Mutating a minibinder against an SCP2 sterol-binding domain protein

The target is an SCP2 sterol-binding domain-containing protein from Actinomycetota.

Target sequence: MDLQYIKHYIAALPAMAQPHQEKIRGRDGTIKLAVGEAGTYMVTLRDGVVATEEGDGSADVTVRMSPQDFTKLTNGTLNVLAAAALGRIRFEGDMSLLIQLRAAFEG

Starting binder sequence: MKEVIEFVRKAIKAAEEDDVDYLERSTKEETEGLAAALIRYYVKFRRNEEKKPSDEQIRSEKKMLKEMLEEILEALEEEESN

The two are predicted to dock like this:
Amino acid sequence: MDLQYIKHYIAALPAMAQPHQEKIRGRDGTIKLAVGEAGTYMVTLRDGVVATEEGDGSADVTVRMSPQDFTKLTNGTLNVLAAAALGRIRFEGDMSLLIQLRAAFEG
Amino acid sequence: MKEVIEFVRKAIKAAEEDDVDYLERSTKEETEGLAAALIRYYVKFRRNEEKKPSDEQIRSEKKMLKEMLEEILEALEEEESN
């Protein structure tokens, strides 16, 4: 069962994000990441620092996906844009933070 | 899959033609997925009565919407081929 893998991966996001601090800086907000039975996580971006905490609170945007799709995402085997377009990854709320982050990492 | 591809193709054309009314109506029927979420974000931007966007802001945001929809279309077409 890969639920512990998912929990550990999300807990490591702050460390994985740290080398990208300058790309993230100035794009503050909170992302709620709902990963089915693996749980719901609050991902906070503040001044280039990413923090994560298990929880279900208020967020600027909510991203929902299955544990299986999350695992594929972390392994690089998910066609992310297709999955998102087909509704397997769902988005609710203010898309501005995600759009800004995409632009920062594509540039 | 084919229905989503056609939705995205029509949305790209509507963005090119600056048909904001069509973009807004299209998300009433296609409510899920990234393309619909991006279109709703763009419509909200265009319909902001309190902070009306400039022509330059409209050009920039429309270009970004079109580019993102084109990337989505390419990804969908690749997935259909597999």

All structures and binding changes here are computational predictions; none was measured at the bench.

The first variant combines p.Glu71Lys and p.Glu79Tyr in the binder's fourth helix. In the starting design, our initial parent, Glu71 forms a salt bridge with target Arg102 and lies near target Glu106, while Glu79 hydrogen-bonds to target Asn79 and rests against Ala82. The predicted consequence is much weaker binding. Lys71 pairs with Glu106 but faces the like charge of Arg102, and Tyr79 gives up the hydrogen bond while reaching target Leu86. Either trade could be the costly one, and the parent stays.

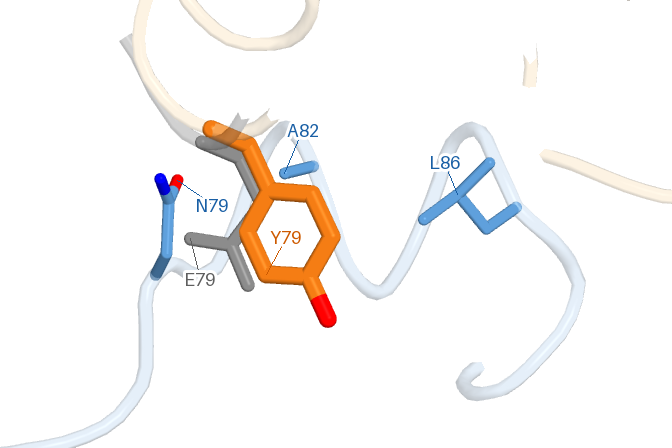
Binder p.Glu79Tyr beside target Asn79, Ala82 and Leu86, with the old side chain gray, the new one orange and target residues blue. Throughout, dashed lines are the polar contacts of just the one model drawn; a bond that most other predictions lack is treated as absent in the text.

Next come p.Glu32Gly, at a loop position with no steady target contact, and p.Leu38Ile in helix 3, where leucine leans on target Ile99. In silico, the pair should raise affinity, and it becomes the parent. Gly32 makes no steady contact either, Ile38 only grazes target Met95 and Ile99, and binder Val4 picks up target Ala85. These contacts hardly explain the gain, though glycine may let the loop settle more comfortably.

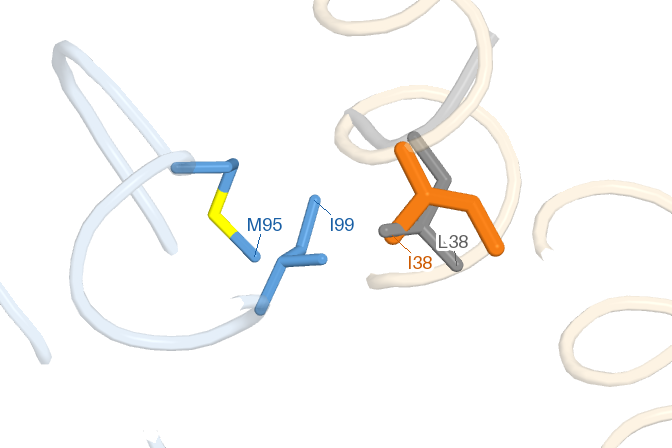
Binder p.Leu38Ile with target Met95 and Ile99.

On that background, p.Gly33Asn replaces a loop residue that skims target Ala84, Ala85 and Gly87, and p.Ile38Leu reverts the loosely engaged isoleucine. This variant is predicted to bind more tightly than the parent and replaces it, carrying Gly32 along. Leu38 regains target Ile99, while Asn33 makes only light contacts, now including target Phe91. Nearby, Gly32 forms a backbone-to-backbone hydrogen bond with Phe91, and binder Thr31 bonds to target Arg90. Binder Ile72 also meets Ala85, although Val4 loses its packing and Ala75 its backbone bond to target Asn79. A better-seated loop may outweigh those losses, but neither mutation can claim the credit alone.

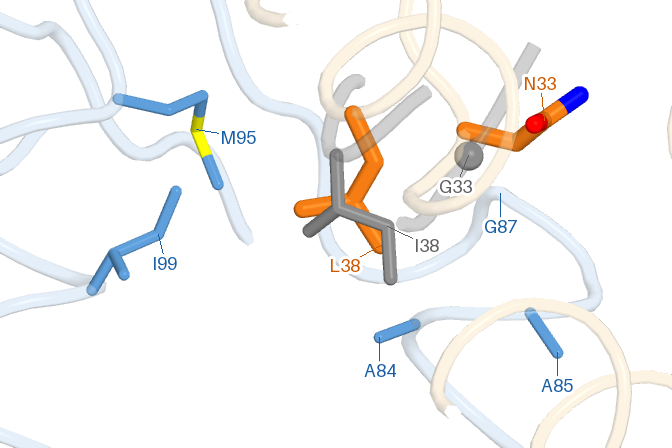
Binder p.Gly33Asn and p.Ile38Leu with target Ala84, Ala85, Gly87, Met95 and Ile99.

In helix 4, p.Glu71Tyr replaces the salt-bridge partner of target Arg102, and p.Ala75Ser adds a hydroxyl to a residue lying against target Leu81. Together they weaken modelled binding and are dropped. Both new residues contact Leu81, but the salt bridge is gone, as is the bond from binder Thr31 to target Arg90. Aromatic packing is probably poor compensation for the charge pair, and serine may suit a leucine neighbour less well than alanine does.

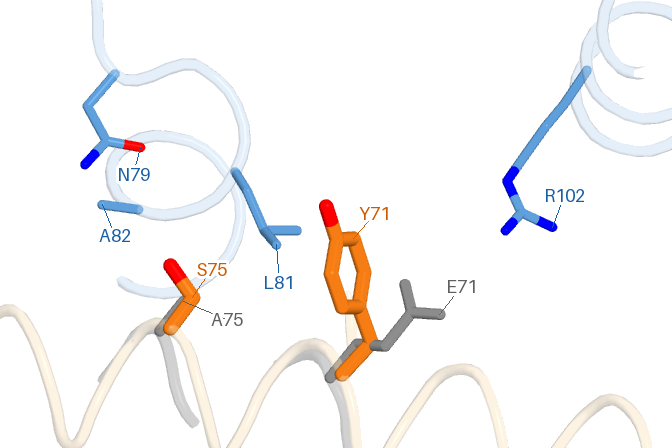
Binder p.Ala75Ser and p.Glu71Tyr with target Asn79, Leu81, Ala82 and Arg102.

The next variant pairs p.Ile5Met, at a helix 1 position without steady target contact, with p.Tyr41His in helix 3, where tyrosine covers target Met95, Ser96 and Ile99. The pair seems to leave predicted affinity about where it was, so the parent is kept. His41 covers the same residues, suggesting that a smaller ring suffices, and Met5 stays unengaged. Elsewhere, contacts gained by binder Val4 and Asn33 may offset those lost by Thr31 and Ile72.

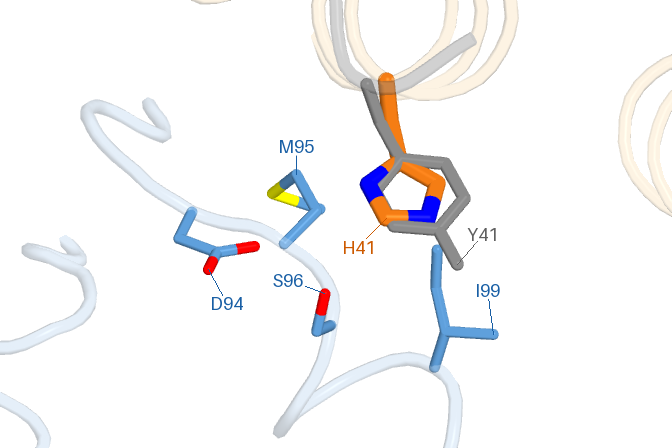
Binder p.Tyr41His with target Asp94, Met95, Ser96 and Ile99.

Now p.Tyr41Asp removes that ring from the Met95 patch of the target, while p.Leu34Ile alters a helix 3 residue that sits against target Ala84 and Phe91 and shares a backbone hydrogen bond with Ala84. Computed binding deteriorates sharply relative to the parent. Ile34 keeps those contacts and adds target Ala85 and Met95. Asp41 bonds to the Met95 backbone, but leaves Ser96 and Ile99 and puts its charge beside target Asp94. Repulsion and lost ring packing are plausible causes, though isoleucine may contribute. Neither is kept.

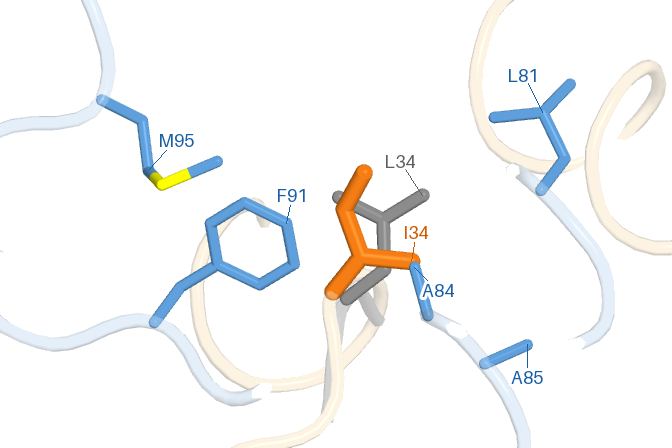
Binder p.Leu34Ile with target Leu81, Ala84, Ala85, Phe91 and Met95.

Then p.Tyr41His returns, this time with p.Ala37Asn one helical turn away. In the parent, Ala37 touches target Met95, and Tyr41 spans Met95, Ser96 and Ile99. The expected result is stronger binding, and this variant becomes the parent. Asn37 hydrogen-bonds to the backbone of target Phe91 and nestles against Phe91 and Met95, while His41 bonds to Ser96 and still covers Met95 and Ile99. Peripheral contacts shift too: binder Met68 replaces Met64 on Ile99, and Thr31 releases target Arg90. Since the earlier histidine variant was neutral, it is tempting to credit Asn37, but the two new polar contacts may work together.

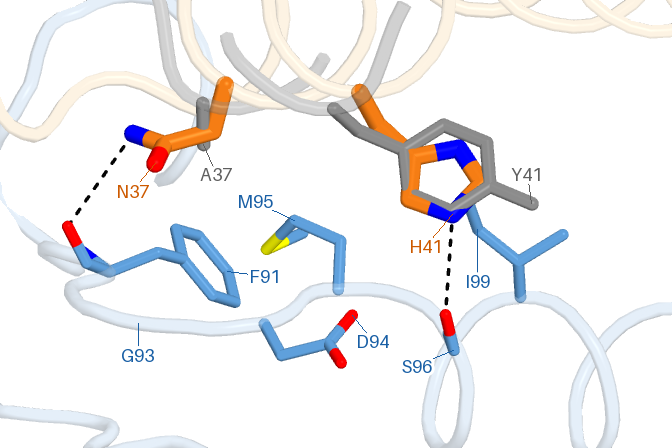
Binder p.Tyr41His and p.Ala37Asn with target Phe91, Met95, Ser96 and Ile99.

The mutations p.Gly32Arg and p.Leu34Glu alter two residues that bond backbone to backbone with the target, Gly32 with Phe91 and Leu34 with Ala84; the leucine also lies against both. They greatly weaken predicted binding and are discarded. No reliable bound arrangement emerges, so there are no new contacts to read. On general grounds, a carboxylate is ill suited to a nonpolar patch, and arginine may restrict the loop.

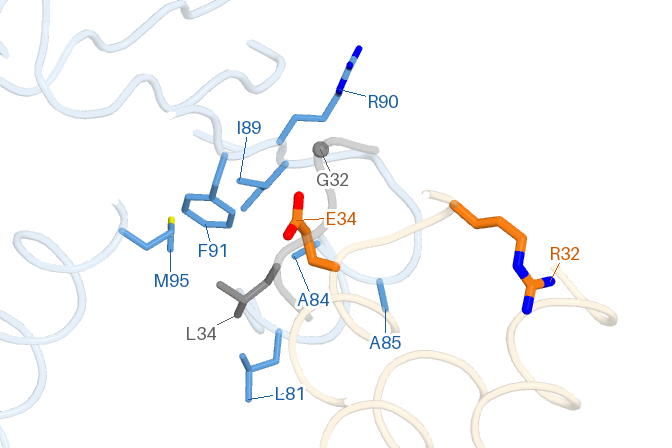
Binder p.Leu34Glu and p.Gly32Arg with target Ala84, Ala85, Arg90, Phe91 and Met95.

Back in helix 4, p.Glu71Lys reverses the charge facing target Arg102 and Glu106, and p.Ile72Leu changes a residue that just brushes target Leu81 and Ala85. This variant is modelled to bind less tightly than the parent, which stays. Leu72 settles more firmly on both, but binder Met68 loses target Ile99 and binder Leu76 loses target Ala82. Lys71 again pairs with Glu106 while confronting Arg102, which suggests that the arginine is the more useful partner.

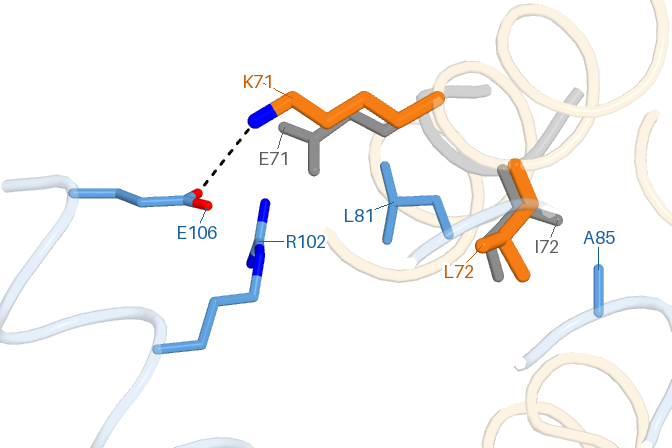
Binder p.Glu71Lys and p.Ile72Leu with target Leu81, Ala85, Arg102 and Glu106.

Two side chains are shortened by p.His41Ser and p.Glu71Asp. The histidine engages target Met95, Ser96 and Ile99, and the glutamate bridges to target Arg102. The pair weakens computed binding severely and is set aside. Ser41 scarcely reaches Met95 and Ile99 and makes no bond to Ser96. Asp71 retains the salt bridge, although binder Met68 slips off Arg102. The vacated ring site looks the likelier cause, but the shorter acid may share the blame.

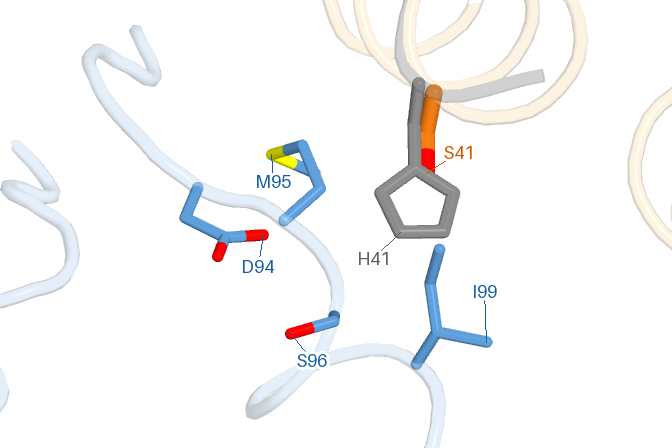
Binder p.His41Ser with target Asp94, Met95, Ser96 and Ile99.

The same p.Glu71Asp, opposite target Arg102, is next combined with p.Leu76Tyr, where the helix 4 leucine lies across target Ala82, Ala85 and Leu86. This seems to diminish predicted affinity greatly, so the parent stands. Tyr76 bonds to the Ala85 backbone and keeps Ala85 and Leu86, but leaves Ala82. This time Asp71 makes no salt bridge, and binder Leu34 loses its backbone bond to target Ala84. The larger ring may shift the binder, with aspartate too short to follow Arg102.

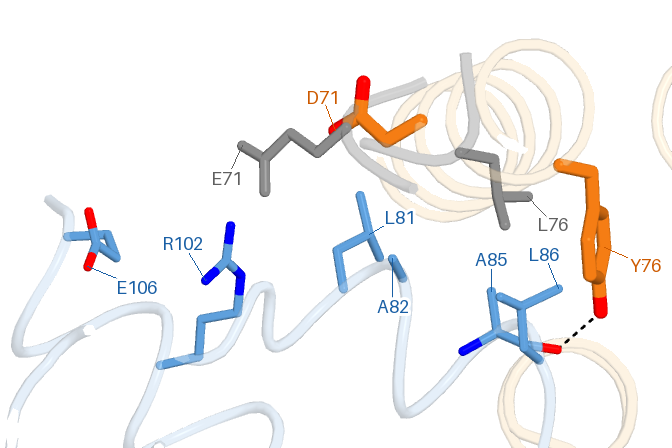
Binder p.Leu76Tyr and p.Glu71Asp with target Leu81, Ala82, Ala85, Leu86, Arg102 and Glu106.

In another variant, p.Asn33Glu changes the loop residue resting on target Ala85, and p.Glu71Pro changes the partner of target Arg102. Modelled binding falls far below the parent's, and both are dropped. Glu33 makes only glancing contacts, and Pro71 merely skims target Leu81, with no salt bridge. Binder Ala75 loses its backbone bond to target Asn79, present again in this parent, and Leu76 lets go of target Ala82. Proline lacks the amide hydrogen a helix relies on, so it may also distort helix 4.

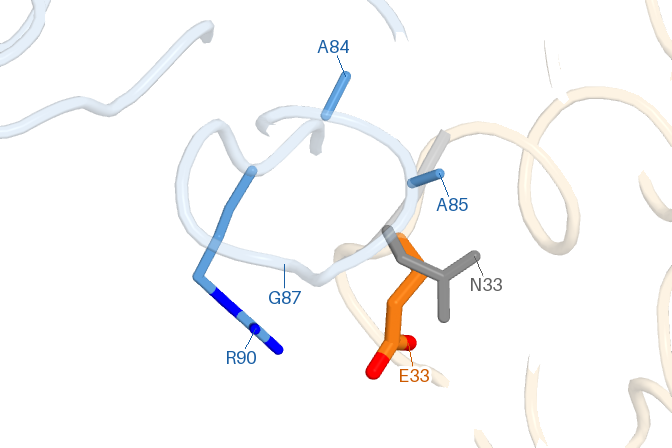
Binder p.Asn33Glu with target Ala84, Ala85, Gly87 and Arg90.

Next, p.Met1Leu alters the binder's first residue, which lies on target Leu86, and p.Ala75Thr enlarges the alanine that touches target Leu81 and bonds through its backbone to Asn79. The predicted consequence is a large loss of binding, leaving the parent in place. Leu1 hardly reaches Leu86, and binder Val4 loses it too. Thr75 adds target Ala82 but forfeits the Asn79 bond. A beta-branched residue may crowd this close approach, though the thinner cover over Leu86 could matter as much.

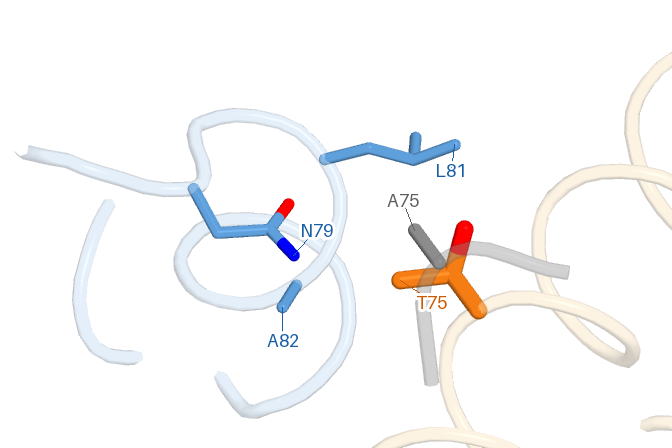
Binder p.Ala75Thr with target Asn79, Leu81 and Ala82.

The pair p.Leu34Ile and p.Ala75Tyr revisits the leucine on target Ala84 and Phe91 and the alanine by target Asn79 and Leu81. In silico, it should lower affinity substantially, and it is not retained. Tyr75 bonds to Asn79 and contacts Asn79, Leu81 and Ala82. Ile34 keeps its packing, but its backbone bond to Ala84 disappears, along with that from binder Gly32 to Phe91. Isoleucine preserved the Ala84 bond earlier, so the bulky tyrosine may be levering the binder out of register.

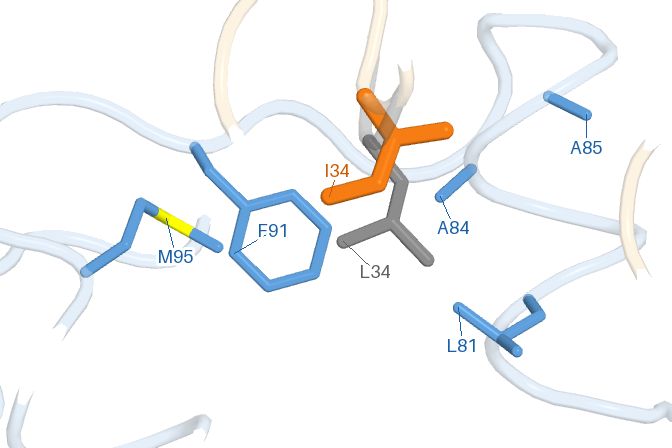
Binder p.Leu34Ile among target Leu81, Ala84, Ala85, Phe91 and Met95.

With p.Val4Trp and p.Gly32Leu, larger residues replace the helix 1 valine on target Ala85 and Leu86 and the glycine bonded to target Phe91. This variant is expected to bind far less tightly than the parent and is discarded. Trp4 only grazes Leu86, and Leu32 only grazes Ala85. Binder Asn33 now bonds to the Phe91 backbone in place of residue 32, but Leu34 and Ala75 lose their backbone bonds to the target. The added bulk apparently disturbs the fit without buying useful packing.

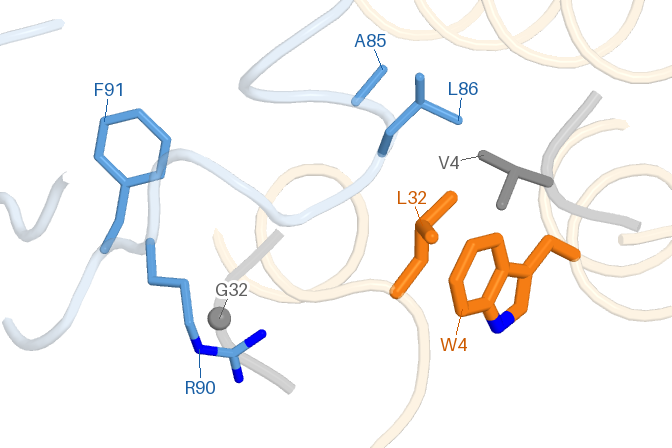
Binder p.Val4Trp and p.Gly32Leu with target Ala85, Leu86, Arg90 and Phe91.

Two tyrosines enter through p.Leu34Tyr and p.Glu79Tyr, replacing the leucine against target Ala84 and Phe91 and the glutamate that bonds to target Asn79 and touches Ala82. They weaken predicted binding, and the parent stays. Tyr34 preserves the leucine's contacts and adds target Leu81 and Met95, while Tyr79 spreads over Asn79, Ala82 and Leu86. However, Asn79 loses its hydrogen bonds to binder residues 75 and 79, which the broader packing may not repay.

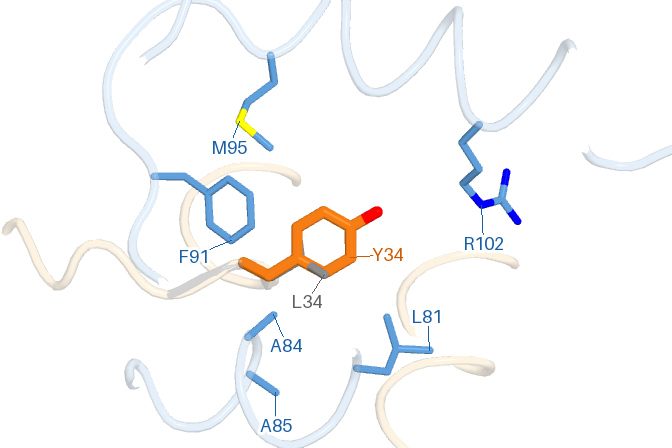
Binder p.Leu34Tyr with target Leu81, Ala84, Phe91 and Met95.

The mutation p.Asn37Gln lengthens the amide bonded to the backbone of target Phe91, and p.Glu71Tyr again replaces the acid facing target Arg102. The pair seems to diminish computed affinity and is not kept. Gln37 still lies against target Phe91 and Met95 but misses the hydrogen bond, and Tyr71 only brushes target Leu81 and Arg102. Each gives up a specific polar interaction, and either loss could account for the result.

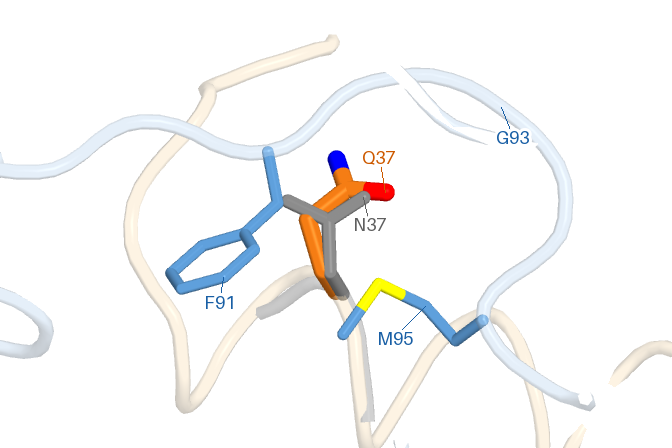
Binder p.Asn37Gln with target Phe91, Gly93 and Met95.

The best design overall is therefore the parent carrying p.Glu32Gly, p.Gly33Asn, p.Ala37Asn and p.Tyr41His. Its interface is modelled with confidence, and it is predicted to bind far better than the starting design.

Final binder sequence: MKEVIEFVRKAIKAAEEDDVDYLERSTKEETGNLAANLIRHYVKFRRNEEKKPSDEQIRSEKKMLKEMLEEILEALEEEESN

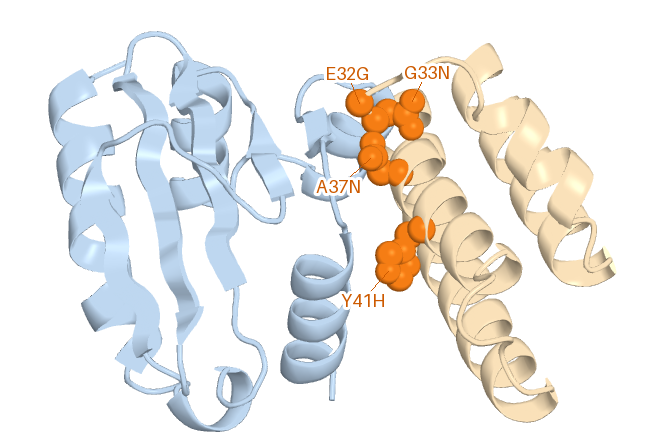
The whole final complex, with the target pale blue, the binder pale orange and side chains that differ from the start as orange spheres.

For this target, the predictions favor a binder that comes close enough to hydrogen-bond to its backbone. In the binder's loop and helix 3, that means glycine at 32 and asparagine at 37 for target Phe91, asparagine at 33 against Ala85, and leucine at 34 against Ala84 and Phe91. The target's Met95 and Ile99 patch is best served by leucine at 38 and a ring at 41, where histidine can also bond to Ser96.

Along helix 4, they favor methionine at 68 over target Ile99 and Arg102, glutamate at 71 for Arg102, a small alanine at 75 beside Leu81, and a hydrogen-bonding glutamate at 79 for Asn79. Binder Met1, Val4 and Leu76 supply moderately sized nonpolar cover for target Leu86 and its neighbours.

Because the mutations came in pairs, each preference is an inference. With that caution, the predictions argue against acids at binder positions 34 and 41, removing the ring at 41, replacing glutamate at 71, and adding bulk at 4, 32, 75 or 76. Extra packing repeatedly fails to improve modelled binding when it comes at the expense of the hydrogen bonds to target Ala84 or Asn79, or the salt bridge to Arg102.